Student: What chemical problem does this site on the DUF2442 domain-containing protein from Novosphingobium pose for an antibody Fv?

Tutor: It mixes exposed strand backbone, helical leucines near acidic residues, and a charged tail ending in phenylalanine. A binder has to cover the greasy parts while leaving the polar groups with partners or water. All structures and effects on binding here are a prediction model's plausible guesses, and none has been measured.

Student: Here is the target: MPNLTFTTAVRKRSQDRYAVEFPGQWEATRYRFFIAGEVLEELGDLEPAIDAETALPVFDDQLGTLLPAADFVWSRSDKLQDEYVITSELLQEFKRDNHSLDEKDSPAEDGKQAF

And the starting Fv: VH: QVQLPESGPRLVKPSETLSLTCSVSGESINNQFVLDTWIRQHPGKGLEWIGNINYKGTTNYSPSLKTRLTISIDTSKNQFYLRLNSATAADTAVYYCARMYEIFYIGGGSVWAIAVWGQGTTVTVSS VL: DIVMTQSPLSLPVTPGEPASISCRSSQSLLVSSGYNYLDWYLQKPGQSPQLLIYLASIRLSGVPDRFSGSGSGTYFTLKISRVEAEDVGVYYCMQTYQLPPTFGQGTKVEIK

Folding the sequences together gives this model.
Amino acid sequence: MPNLTFTTAVRKRSQDRYAVEFPGQWEATRYRFFIAGEVLEELGDLEPAIDAETALPVFDDQLGTLLPAADFVWSRSDKLQDEYVITSELLQEFKRDNHSLDEKDSPAEDGKQAF
Amino acid sequence: QVQLPESGPRLVKPSETLSLTCSVSGESINNQFVLDTWIRQHPGKGLEWIGNINYKGTTNYSPSLKTRLTISIDTSKNQFYLRLNSATAADTAVYYCARMYEIFYIGGGSVWAIAVWGQGTTVTVSS
Amino acid sequence: DIVMTQSPLSLPVTPGEPASISCRSSQSLLVSSGYNYLDWYLQKPGQSPQLLIYLASIRLSGVPDRFSGSGSGTYFTLKISRVEAEDVGVYYCMQTYQLPPTFGQGTKVEIK
């Protein structure tokens, strides 16, 4: 299986749209992922429009949902785009489609010492 | 562009403290997805991990250096520091600051990899 | 500590020919999710090291496809399908499976 990875250390408030941007990589191909601002408003129970000081903590706190949602959107795409936007609609679609199945991908057992 | 210039004295006398500063630019040091790291390279030898520090100031130290080693962080200055007490000639090396990024993969796990290296600074311990 | 042993330590090559470097760990680097916590770095002459490959086989974006990593458990290989002059330098494997992270001794690749 292809191994999509995400590097959230370089996440930032996007300069060209109302979103938080972070990179993903599959094989040698780099993708730009965006979490739409309205998603962050909903997850953080915040008023629009949010700035970086407000948006990034919400993004960081919600990775357990946002990264699987990004993988869901990317995995079912034709992968012809280099940019993927996770909207409220797509997040809800992810939650519906994955409500009963996420349990199968539980984290591996401890065998690695945390840094 | 993230840069990690090292600075500090290039000559240290035996028994004195080796002190270095890494000045991080292009990214905030207050970031839960990074580990700010010191690595050294002794002449004629390979790379040796010294230790790291996270945004909260939590450290990990090389067991061989732990009794002499302090790594600290100042988020207001966007800097992290290396102090190695009781220097000997064996501490002569090129010292790198480095930034490890947490890389997440499908299945809910992650790995740390050194994504950014400083240019390195040579420290000589000699009388 | 996990000891990382590289072979060979010196590898003279002719441009255009393949090169292969091995790395052996004293303990398995495989986690139950199926990934191996093994990275490869290249240090070109006069430069700082740079990451080439992480998780044993994933090339960092921008690394040429002539580089490939493989292996699992305790034995890993970095291959360069056709060596170019810019590929000279010292190659290091590194484990991040447990503290302290450790490097192999390095393999110096040079044009003969």

How do we tell their residues apart?

Tutor: H: and L: mark the binder's heavy and light chains, and target residues have no prefix. Numbering runs sequentially along each chain and follows no antibody scheme. Each step puts a mutation into the running best, initially the starting design, and is compared with it.

Student: The first step is H:A115->L, in CDR-H3. How does it fare?

Tutor: It ranks far lower, so alanine stays. The alanine has no steady contact with the target, and leucine only grazes T7. Meanwhile H:F33 loses its contact with R11. The added bulk may disturb the neighboring binder loops while offering little new surface to the target.

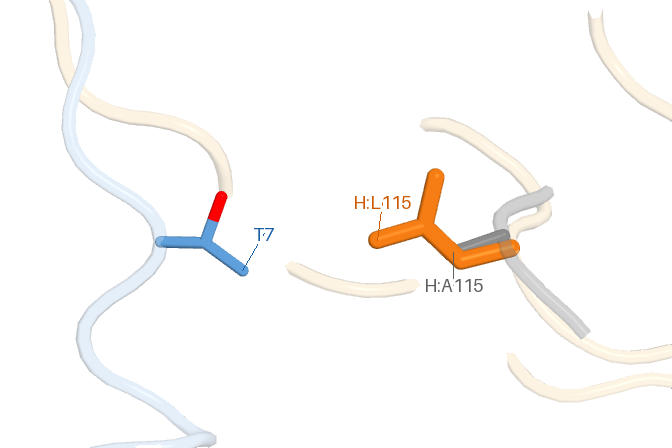
H:A115->L beside target T7, with the old side chain gray, the new one orange and target residues blue. Only one of the repeated predictions is pictured each time, with dashes for its possible hydrogen bonds; only those that persist from model to model count as bonds in the text.

Student: What about L:S61->T, in CDR-L2?

Tutor: It is predicted to be harmless but no improvement, and is not kept. Serine hydrogen-bonds to Q25 through its backbone. Threonine also bonds to Q25 and rests against R30, while the framework residue L:Y54 gains a hydrogen bond to Q25. An extra methyl group apparently fits, but additional contacts need not bring a net benefit.

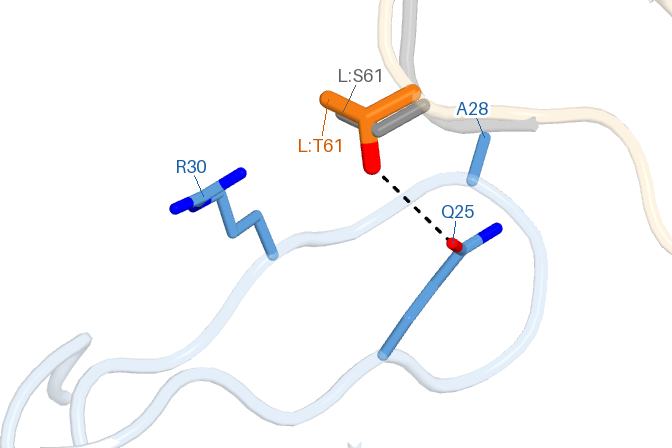
L:S61->T with target Q25, A28 and R30.

Student: What happens with H:F104->D, in CDR-H3?

Tutor: It is expected to reduce affinity greatly, and is discarded. The phenylalanine lies against T8, L63 and L67, and its backbone hydrogen-bonds to the backbone of F6. With aspartate, the complex cannot be placed with confidence, so its new contacts are unknown. A likely problem is that a charged carboxylate is costly to bury beside leucines and cannot replace the ring's broad nonpolar face.

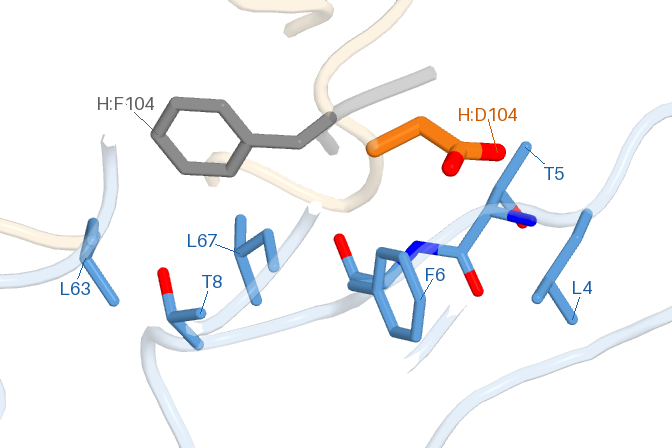
H:F104->D laid onto the earlier design's pose, near target F6, T8, L63 and L67.

Student: And H:F104->S, at the same position?

Tutor: That also ranks far lower, so phenylalanine remains. Again no reliable binding arrangement emerges. Serine is uncharged, so charge alone cannot explain both results. Both replacements are small and polar, which suggests that the shared fault is leaving T8, L63 and L67 uncovered. Either could in principle make the backbone bond to F6, but the ring may be what holds that backbone in place.

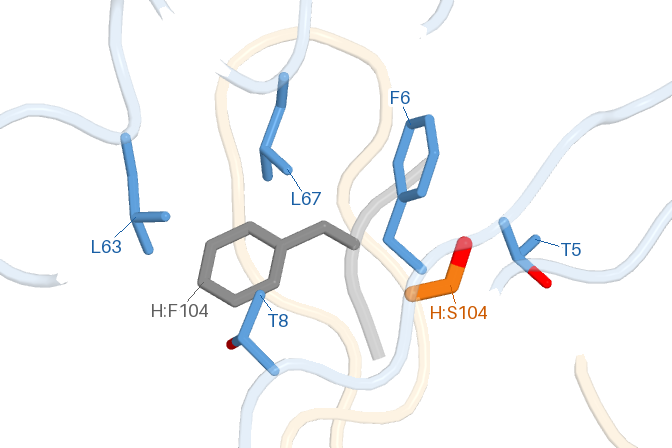
H:F104->S laid onto the earlier design's pose, with target F6, T8, L63 and L67.

Student: How does H:F33->L, in CDR-H1, turn out?

Tutor: It is predicted to be very harmful, and is dropped. This phenylalanine spans T8, A9 and R11 on one stretch of the target and D60 and L63 in a helical region. The leucine variant has no trustworthy pose. Since leucine is also hydrophobic, the ring's reach and flat shape probably matter for bridging the two surfaces.

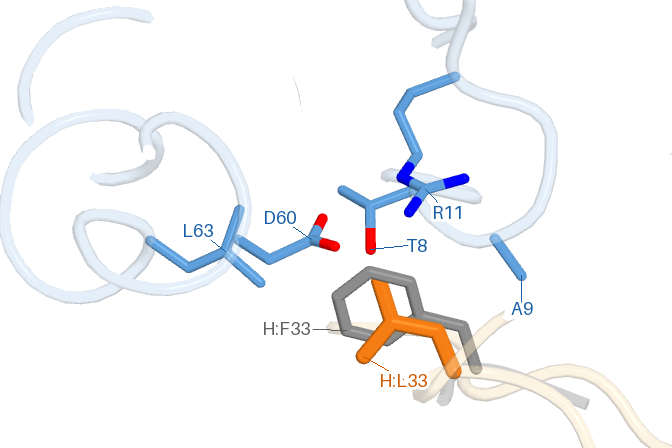
H:F33->L among target T8, A9, R11, D60 and L63.

Student: What does L:S32->V do in CDR-L1?

Tutor: It ranks lower, and serine stays. Serine just brushes A108 and E109, and valine just brushes D110. Contacts along the target's tail shift: H:N52 meets F115, H:W112 meets Q113, and L:Y37 trades K112 for Q113. A nonpolar branch may suit these acidic surroundings less than a hydroxyl does, though the contacts give no clear explanation.

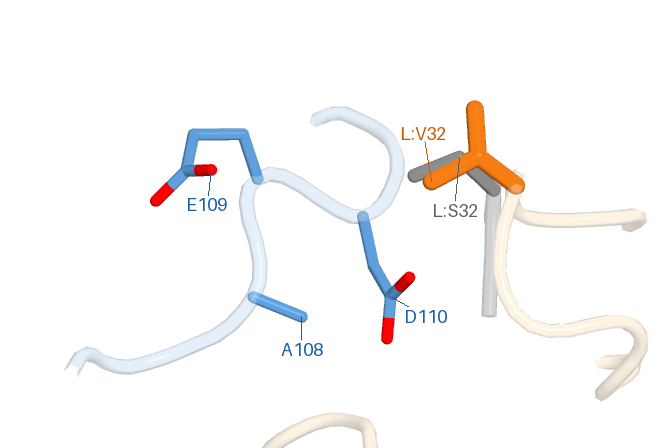
L:S32->V near target A108, E109 and D110.

Student: What is the outcome of L:S61->L, in CDR-L2?

Tutor: It is expected to enhance affinity, and this design becomes the running best. Serine's backbone hydrogen bond to Q25 gives way to leucine lying across Q25, A28 and R30. L:Y54 gains its bond to Q25, but it did so with threonine too, without benefit. Leucine's longer nonpolar reach is therefore the likelier cause. Glutamine and arginine have polar tips, but their carbon stems, together with alanine, can form a good surface for a hydrophobic side chain.

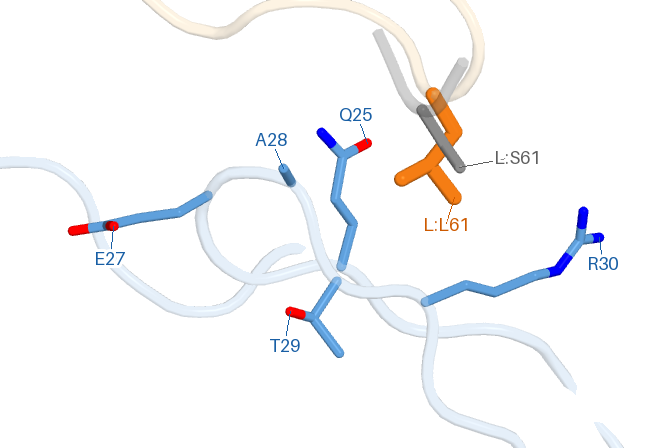
L:S61->L with target Q25, A28 and R30.

Student: With L:L61 carried forward, how does H:Y101->R in CDR-H3 compare?

Tutor: It ranks far below the running best and is rejected. Tyrosine covers T7, A9 and V10, whereas the arginine variant yields no dependable pose. Those small, uncharged target residues plausibly suit a flat ring, and they offer no negative charge to balance a buried arginine.

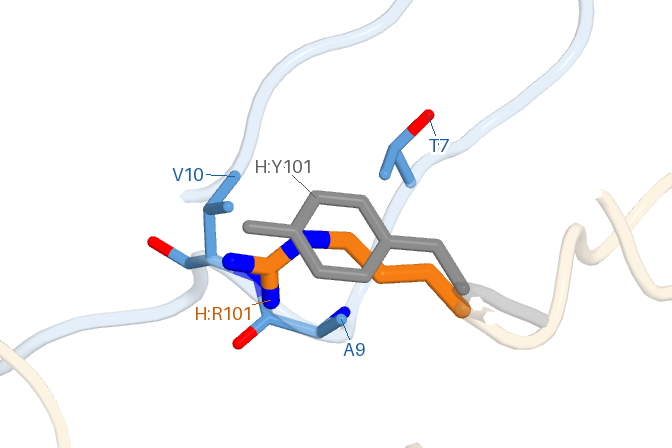
H:Y101->R laid onto the earlier design's pose, beside target T7, A9 and V10.

Student: And its neighbor, H:E102->D?

Tutor: A large reduction in affinity is expected, so glutamate is retained. It only skims F6, T7 and T8, yet with aspartate the binding arrangement becomes uncertain. Such light contacts do not explain the loss. The charge is unchanged and the side chain is one methylene shorter, so perhaps glutamate's length or backbone preference helps shape CDR-H3 between H:Y101 and H:F104.

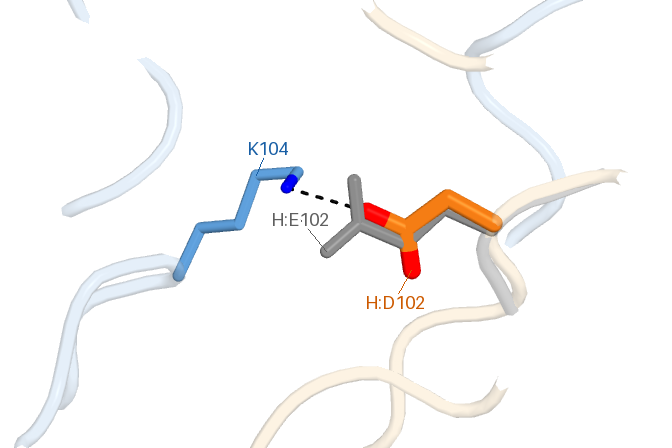
H:E102->D with target K104.

Student: What comes of L:L99->T, in CDR-L3?

Tutor: It ranks about the same, leaving the running best unchanged. Leucine sits against F115, while threonine touches A114 and hydrogen-bonds to its backbone. Elsewhere, H:W49 and H:N60 pick up F115, H:Y105 bonds to D110, and L:L61 loses A28. The tail seems able to settle into a different, similarly favorable arrangement.

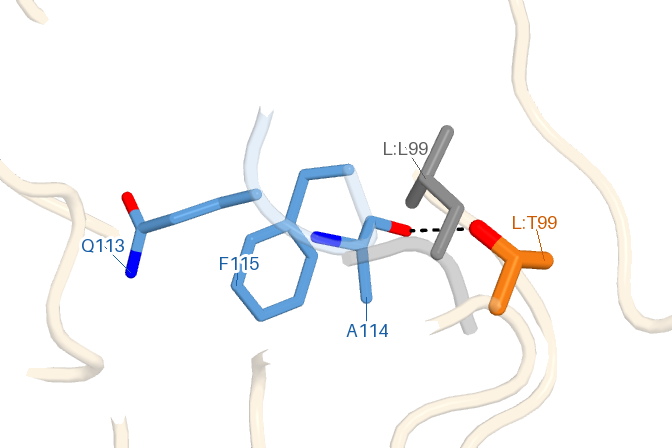
L:L99->T near target Q113, A114 and F115.

Student: How about H:I106->F, in CDR-H3?

Tutor: Little change in affinity is expected, and isoleucine stays. In the running best it contacts F6 and D71, while phenylalanine keeps only D71. This position appears to accept either hydrophobic shape, with no reward for the larger ring.

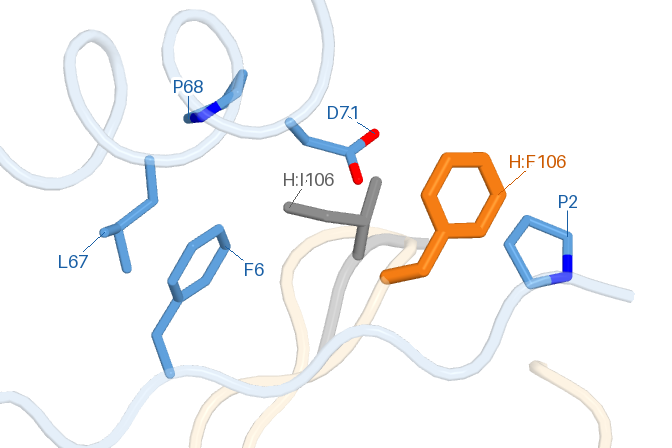
H:I106->F among target P2, F6, L67, P68 and D71.

Student: Where does L:T96->W, in CDR-L3, rank?

Tutor: It ranks lower and is not carried forward. Both side chains contact F115, but with tryptophan H:M100 no longer does. L:Y54 also loses its hydrogen bond to T5, although the backbone of H:I106 gains one to N3. Both chains already surround F115, so the large indole may displace existing packing more than it adds any.

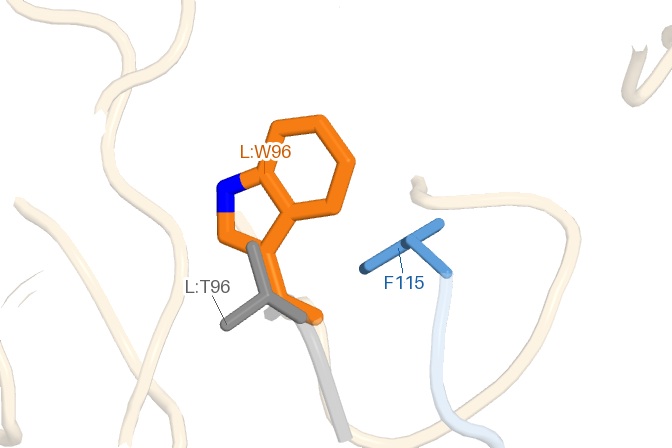
L:T96->W beside target F115.

Student: What is predicted for L:S33->W, in CDR-L1?

Tutor: It is predicted to be harmful, so serine remains. Serine scarcely reaches D110, whereas tryptophan leans on P107. H:I106 gains contact with N3, and H:V111 and the backbone of H:W112 engage Q113. However, L:Y54 loses its hydrogen bonds to T5 and Q25, and L:Y97 loses contact with K112. Accommodating the ring may shift the interface at a cost that the new contacts do not repay.

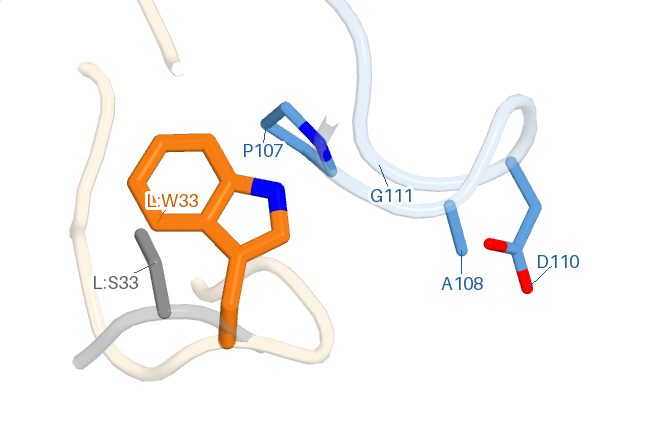
L:S33->W with target P107, A108, D110 and G111.

Student: And L:Y35->P, in the same loop?

Tutor: It is predicted to be harmless, ranking about level, and is not adopted. Tyrosine hydrogen-bonds to N3, proline makes no lasting target contact, and the bond from L:Y54 to Q25 also disappears. These bonds seem to contribute little overall, perhaps because water can satisfy the same groups.

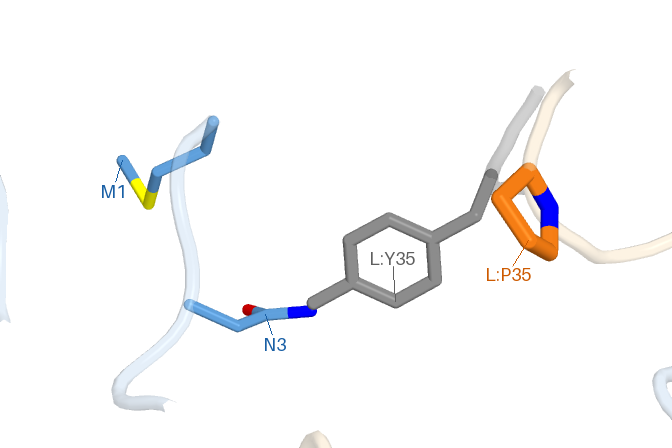
L:Y35->P near target M1 and N3.

Student: How does L:Y37->H, also in CDR-L1, fare?

Tutor: It is predicted to be helpful, giving a new running best. In the design carrying L:L61, tyrosine makes only glancing contact with K112. Histidine fits against that lysine, while L:Y97 loses its own contact with it. The smaller ring may let K112 settle more comfortably. Histidine is neutral or positive, so fit is a likelier explanation than charge attraction.

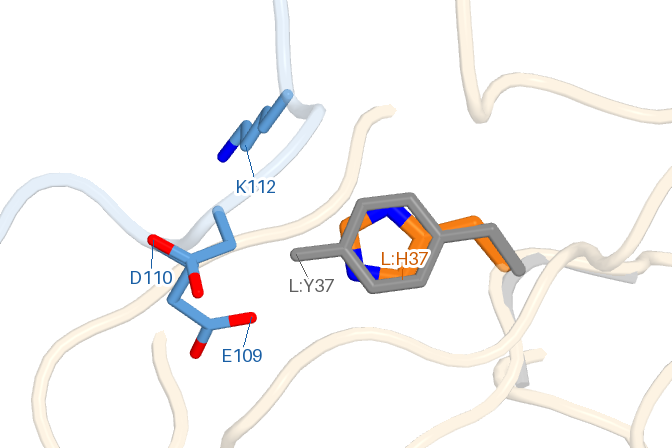
L:Y37->H with target E109, D110 and K112.

Student: Which design is best overall?

Tutor: The one carrying L:S61->L and L:Y37->H. It ranks higher than the start, and its interface is predicted with confidence. Its sequence is: VH: QVQLPESGPRLVKPSETLSLTCSVSGESINNQFVLDTWIRQHPGKGLEWIGNINYKGTTNYSPSLKTRLTISIDTSKNQFYLRLNSATAADTAVYYCARMYEIFYIGGGSVWAIAVWGQGTTVTVSS VL: DIVMTQSPLSLPVTPGEPASISCRSSQSLLVSSGYNHLDWYLQKPGQSPQLLIYLASIRLLGVPDRFSGSGSGTYFTLKISRVEAEDVGVYYCMQTYQLPPTFGQGTKVEIK

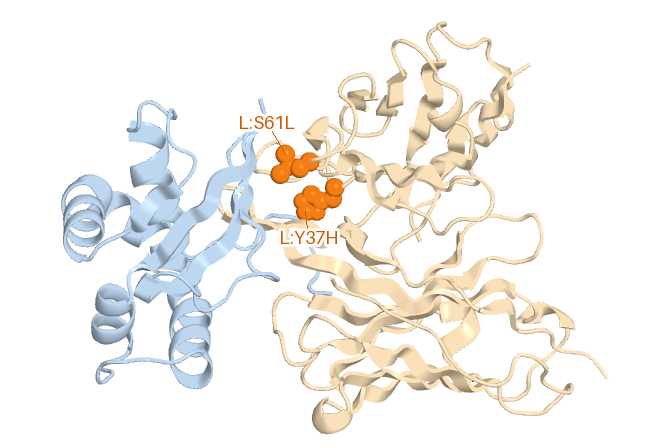
The whole final complex, with the target pale blue, the binder pale orange, and the side chains from L:S61->L and L:Y37->H as orange spheres.

Student: So what does this target want from a binder?

Tutor: The predictions favor an aromatic core on the heavy chain. H:F104 covers T8, L63 and L67 while pairing with the backbone of F6, H:F33 bridges to D60 and L63, and H:Y101 covers T7, A9 and V10. They also favor keeping H:E102 and the small H:A115, although neither makes much direct contact.

On the light chain, they favor leucine at L:61 across Q25, A28 and R30, and histidine at L:37 against K112. The target's terminal F115 is held by the nonpolar H:L35, H:W112, L:L99 and L:P101. There is some latitude, since threonine at L:99, proline at L:35 and phenylalanine at H:106 each leave the ranking about the same.

The predictions argue against small polar residues at H:104, arginine at H:101, leucine at H:33 or H:115, and aspartate at H:102. Near the target's tail, they disfavor valine at L:32 and tryptophan at L:33 or L:96, where added bulk brings new contacts but loses established ones.